# Nanobody mutations against Rickettsia RelE

The target was RelE from Rickettsia, the cytotoxic translational repressor of a toxin-antitoxin system.

Target sequence: MKEIILEKRIIKILDRYPENHQRKIKNKILALINNSVTNGSKLLVGYHDFYRCDIGEYRIIYCFNETTIYVILVGKGNDSEGYKLLKNIF

Starting nanobody, numbered sequentially along the chain: QVQLQESGGGLVQAGGSLRLSCTTSGRTSSIYILSWFRQAPGEEREFVGAILVGLGTTYYADSVKGRFTISRDNAKNTFYLQMNSLKTEDTAVYYCAAETFTGILSPVRADYWGQGTQVTVSS

The two are predicted to dock like this:
Amino acid sequence: MKEIILEKRIIKILDRYPENHQRKIKNKILALINNSVTNGSKLLVGYHDFYRCDIGEYRIIYCFNETTIYVILVGKGNDSEGYKLLKNIF
Amino acid sequence: QVQLQESGGGLVQAGGSLRLSCTTSGRTSSIYILSWFRQAPGEEREFVGAILVGLGTTYYADSVKGRFTISRDNAKNTFYLQMNSLKTEDTAVYYCAAETFTGILSPVRADYWGQGTQVTVSS
Repeated sequence: MKEIILEKRIIKILDRYPENHQRKIKNKILALINNSVTNGSKLLVGYHDFYRCDIGEYRIIYCFNETTIYVILVGKGNDSEGYKLLKNIF
Repeated sequence: QVQLQESGGGLVQAGGSLRLSCTTSGRTSSIYILSWFRQAPGEEREFVGAILVGLGTTYYADSVKGRFTISRDNAKNTFYLQMNSLKTEDTAVYYCAAETFTGILSPVRADYWGQGTQVTVSS
């Protein structure tokens, strides 16, 4: 059973979405506690150790170890937008 | 913004059963994890069990697995701890607790706490 870590910027991004979308995204993130590679999770192209999972129009980019899941990005589905934000973080 | 209130505590003989209730109020739509903790005199508060609100998945401490069950009634904003096969070691103040969506999410932590209800298991 893992814990999930999110930076304050992820919380702020989620707060801008409609409440029903926020709940779906948050529940998708919480499901990673049970299984860090869920049905539909994929390795992010061009990045080892980063995974993507989807919920509706949203993408969640994350990585994990034996104890912890790190949520790196949450955003609407656009491959270039996800990579752009990822480069800005690292 | 979230209040929690326990009820159902009391005195019970070893081997007996007791059901605790926790009623949530306030911004209940912000709750993602509901949990039970307990604290015996002179000991640290310990995790008992939790439920992921939207998913229904439950977690239990090893000391209570198979004896305690968490369930929830969404319509009443209430969740329960069914305690069976009680032992004297289960004597404690039991707290219900809630976690909202914050920077660290875990079944074993909480943001909001109830006042506690005493459970005493006699031999």

All structures and outcomes described here were computed by a model, and none was measured in an experiment.

1. The G103→S variant was dropped, as it was predicted to bind far worse than the starting design, which served as the template. In the binder's CDR3, G103 had formed a backbone-to-backbone hydrogen bond with target L6. Serine can make the same bond, but the variant could not be placed reliably on the target, so its contacts offered no explanation.

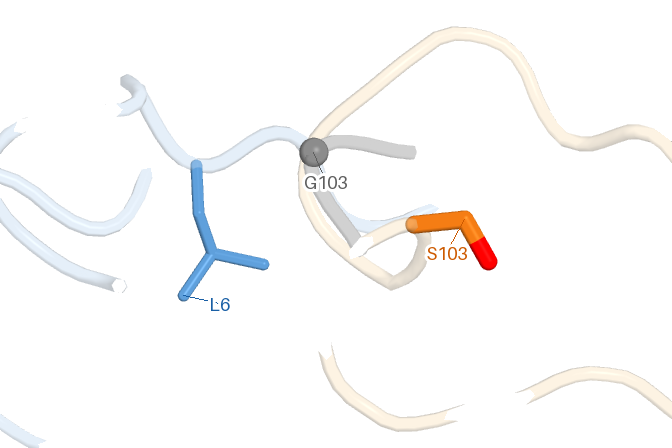
G103→S laid onto the template's pose near target L6, with the old side chain in gray, the new one in orange and target residues in blue. These views use one predicted model apiece and draw its polar contacts as dashes; only those that persist from model to model count as bonds in the text.

2. T102→L, compared with the template, was predicted to reduce affinity sharply. T102 in CDR3 had only grazed target L6 and I11, and no dependable pose emerged with leucine. Those hydrophobic neighbours might seem to suit leucine, but its extra bulk or the loss of threonine's branched, polar side chain may have disturbed the loop.

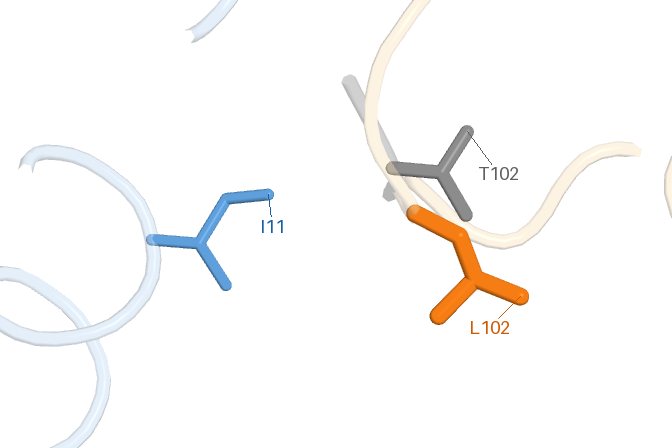
T102→L, shown with target I11.

3. Modelled engagement of the target by the L55→S variant waned steeply. L55 in CDR2 had rested against L30 and A31 on a target helix, whereas the variant's position was uncertain. Small, polar serine probably could not cover this hydrophobic patch as leucine had.

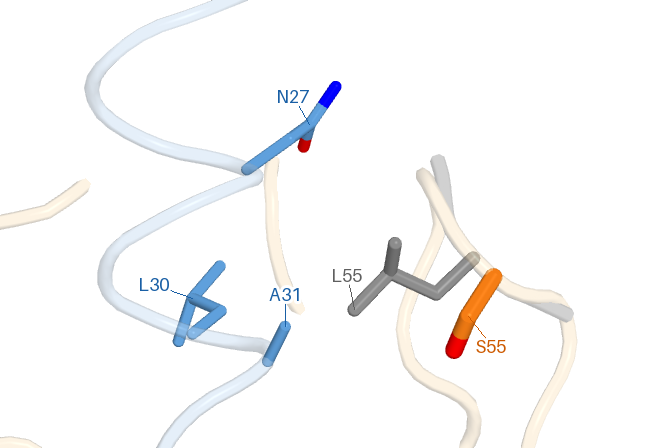
L55→S, shown with target N27, L30 and A31.

4. For T102→W + G103→F against the template, the prediction was far worse binding. T102 had lightly touched target L6 and I11, and G103 had bonded to the backbone of target L6. The variant had no trustworthy pose. Two adjacent aromatic rings may have crowded the loop, though their separate effects were unknown.

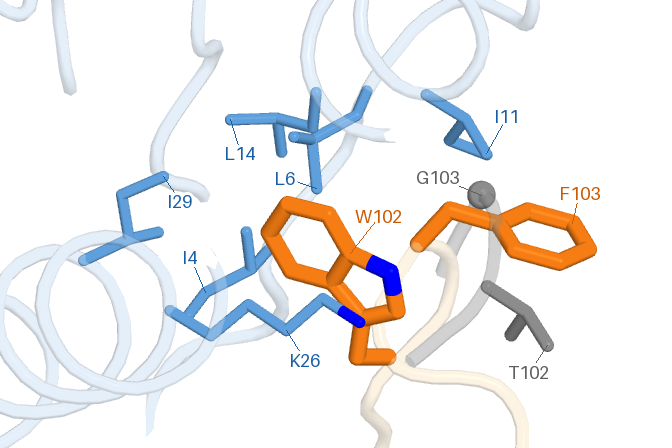
T102→W + G103→F, shown with target I4, L6, I11, L14, K26 and I29.

5. With S29→D made, the binder was expected to bind far worse than the template. S29 in CDR1 had made a backbone hydrogen bond to target R23. An acidic residue near arginine might look favorable, yet the model found no convincing complex, and the cause remained unclear.

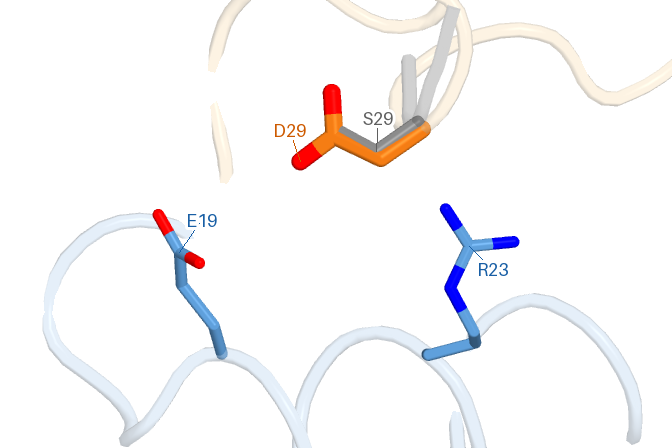
S29→D laid onto the template's pose, with target E19 and R23.

6. The L105→A variant was discarded, with much weaker predicted binding than the template. L105 in CDR3 had joined target I4 through a backbone-to-backbone hydrogen bond and nestled against target I4, L6 and L30. The variant gave no reliable pose. Alanine retains the backbone groups, so the missing hydrophobic bulk was the likelier cause.

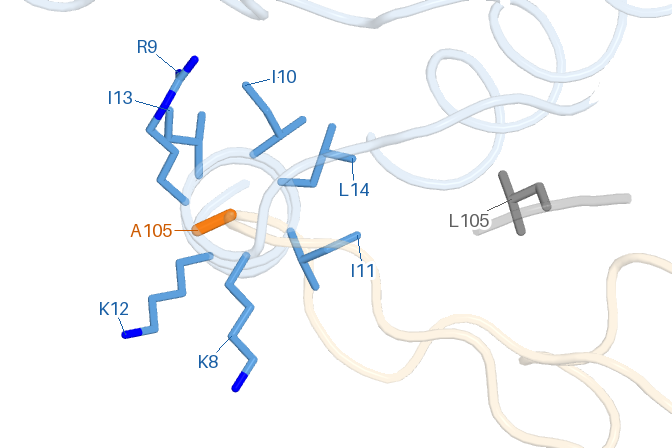
L105→A laid onto the template's pose, with target K8, R9, I10, I11, K12, I13 and L14.

7. G54→S, compared with the template, was predicted to lower affinity greatly. G54 in CDR2 had made only glancing contact with target N27, and the serine variant could not be positioned with confidence. The loop may have needed glycine's small size or its freedom to adopt unusual backbone angles.

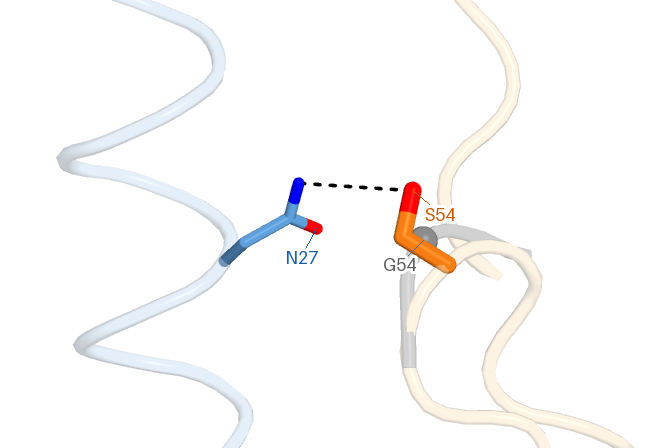
G54→S, shown with target N27.

8. Predicted engagement by the Y59→W variant fell far below the template's. Y59 in CDR2 had lain against target M1 and I33, while the arrangement with tryptophan was unresolved. Tryptophan is also aromatic, but it is larger and lacks the hydroxyl, and either difference could have mattered.

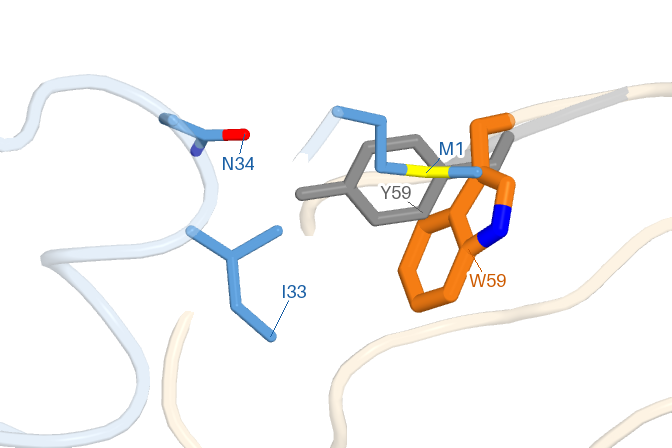
Y59→W laid onto the template's pose, with target M1, I33 and N34.

9. Set against the template, Y32→L + F101→L came out far worse in computed binding. Y32 in CDR1 had leaned on target R23, K26 and L30, and F101 in CDR3 had sat among target L6, I11, L14, K26, I29 and L30. No credible pose remained. Leucine plausibly filled these surfaces less well than a broad ring, but neither mutation was tested alone.

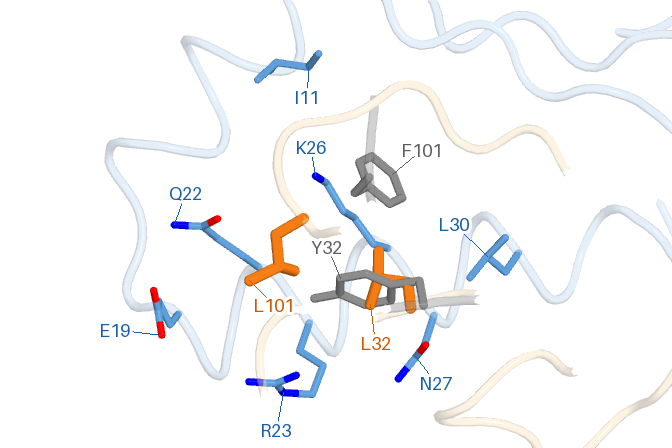
Y32→L + F101→L, shown with target I11, E19, Q22, R23, K26, N27 and L30.

10. Once G54→R + T102→R was made, the binder was expected to bind much more weakly than the template. G54 had brushed target N27, and T102 had brushed target L6 and I11. The variant's placement was too uncertain to assign new contacts. Long, charged side chains may have fitted poorly at positions where milder changes had already been costly.

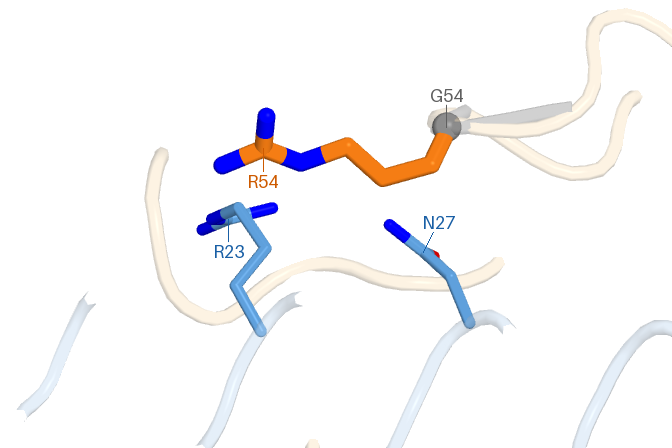
G54→R laid onto the template's pose, with target R23 and N27.

11. The G103→S + I104→R variant was a keeper: it was predicted to bind better and became the template. S103 preserved the backbone hydrogen bond with target L6. Where I104 had only skimmed target E3 and I4, R104 formed a salt bridge with E3, and binder F47 also gained contact with target M1. Since G103→S alone had fared far worse, arginine made the difference in that background, probably through charge pairing. Whether serine added anything alongside it was untested.

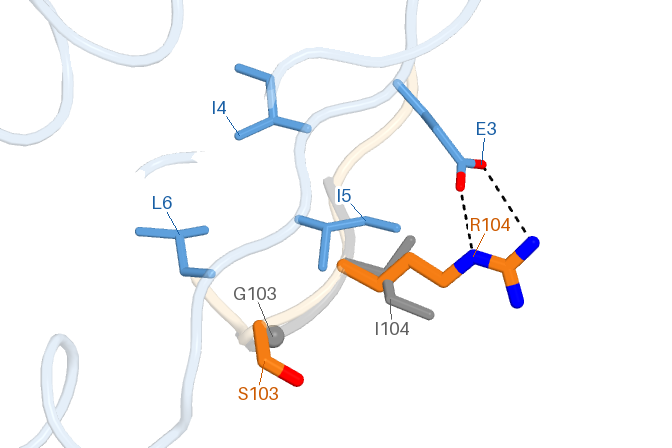
G103→S + I104→R, shown with target E3, I4, I5 and L6.

12. E99→Q, compared with the template, was predicted to enhance affinity, and it was carried forward with S103 and R104. Neither residue at this CDR3 position touched the target consistently. Binder Y32 regained packing against target R23, a contact seen in the starting design, while binder F47 lost target M1. Removing a negative charge may have helped the loop indirectly, but the contacts did not establish why.

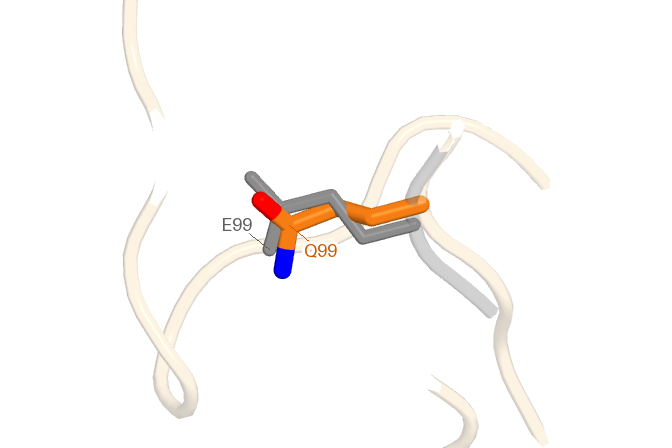
E99→Q, with no target residue close enough to be drawn.

13. Modelled engagement by the I31→V variant persisted essentially unchanged, and the template kept I31. Both residues made only marginal contact with target R23. Trimming one carbon from this CDR1 side chain apparently removed little that the interface used.

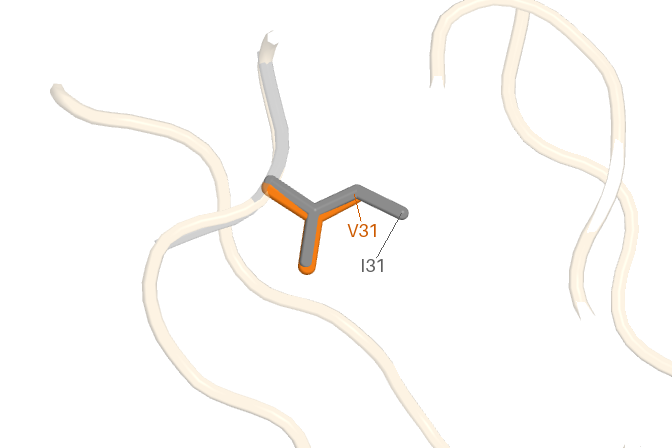
I31→V, with no target residue close enough to be drawn.

14. For Y32→W + S103→L against the template, computed binding was far worse. W32 met target R23, K26 and L30, as tyrosine had. L103 kept the backbone bond with target L6 and added contact with target K8. Elsewhere, binder L105 gained contact with target L6, but binder R104 lost its packing against target E3. That loss or strain from the larger side chains may have outweighed the gains, and neither mutation could be blamed individually.

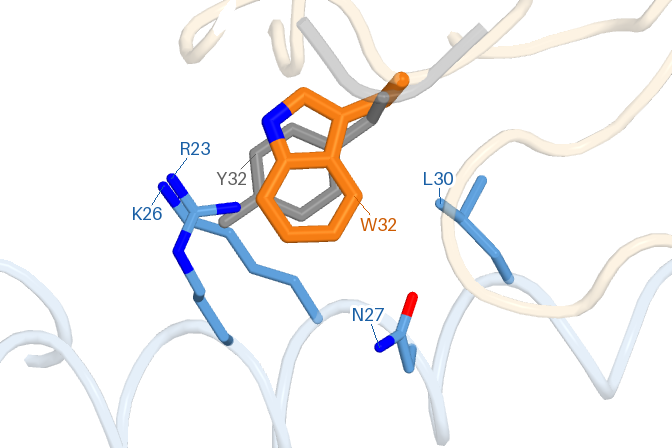
Y32→W, shown with target R23, K26, N27 and L30.

15. With S29→E made, the binder was expected to bind about equally well, so the template stayed as it was. The backbone hydrogen bond to target R23 gave way to a faint contact, with no salt bridge, while binder F47 picked up target M1. Aspartate had fared far worse here on an earlier template, so negative charge alone seemed unlikely to explain that result.

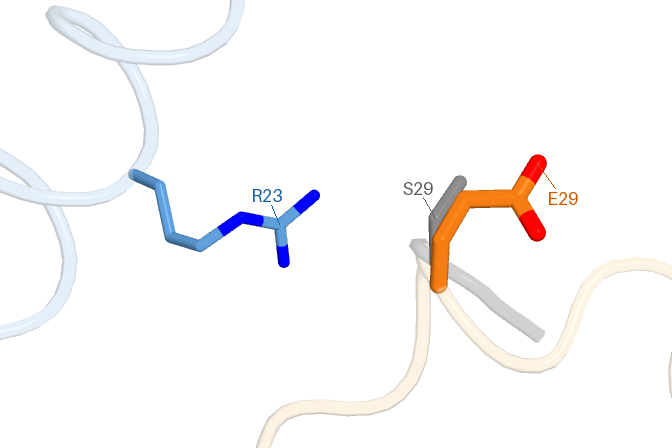
S29→E, shown with target R23.

16. The L52→H variant was dropped, with worse predicted binding than the template. L52 in CDR2 had scarcely reached target L30, whereas histidine pressed against it. Binder L105 gained packing against target I4 and L6, and binder Y32 lost its packing against target R23. A polar ring may have been a poor partner for the target's leucine despite the closer contact.

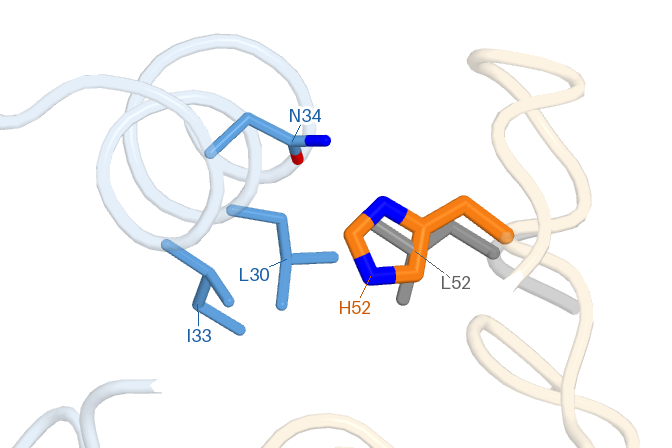
L52→H, shown with target L30, I33 and N34.

17. R109→P, compared with the template, was predicted to reduce affinity severely. Neither residue had lasting target contact, but other CDR3 contacts shifted: binder L105 gained target I4 and lost target L30 as a packing partner, and binder P107 lost target I33. Proline restricts the backbone and lacks an amide hydrogen, so it may have reshaped the loop.

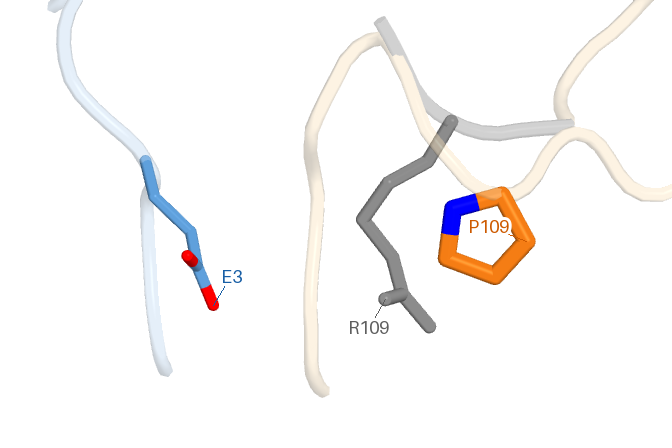
R109→P, shown with target E3.

The best design overall was variant 12, which carried E99→Q + G103→S + I104→R. It had a confidently modelled interface and was predicted to bind far better than the starting nanobody.

Final sequence: QVQLQESGGGLVQAGGSLRLSCTTSGRTSSIYILSWFRQAPGEEREFVGAILVGLGTTYYADSVKGRFTISRDNAKNTFYLQMNSLKTEDTAVYYCAAQTFTSRLSPVRADYWGQGTQVTVSS

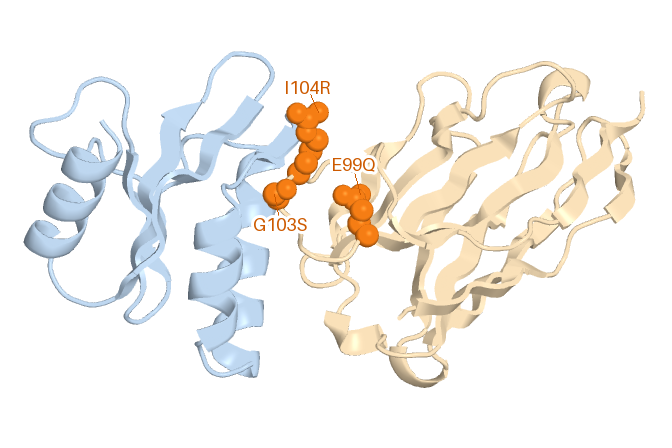
The whole final complex, with the target in pale blue, the binder in pale orange and the side chains of E99→Q + G103→S + I104→R as orange spheres.

The predictions favored a binder that covered the target's hydrophobic surface and paired with the backbone near its N-terminus. In the final model, aromatic binder F101 contacted target L6, I11, K26, I29 and L30, and binder Y32 lay across target R23, K26 and L30. Binder L55 and L105 both met target L30 and appeared to need their hydrophobic bulk. Binder Y59 and P107 covered target M1 and I33, with the tyrosine also hydrogen bonding to target N34. Backbone bonds linked binder S103 and L105 to target L6 and I4, respectively.

Around that core, the predictions favored arginine at binder position 104, opposite target E3, and neutral glutamine over glutamate at 99. Serine at 103 was supported only alongside R104, while V31 and E29 were tolerated without gain. The predictions argued against shrinking binder L55 or L105, enlarging G54, Y59 or T102, and introducing D29, H52 or P109. They also disfavored the paired mutations that removed the rings at 32 and 101 or included a bulky residue at 103.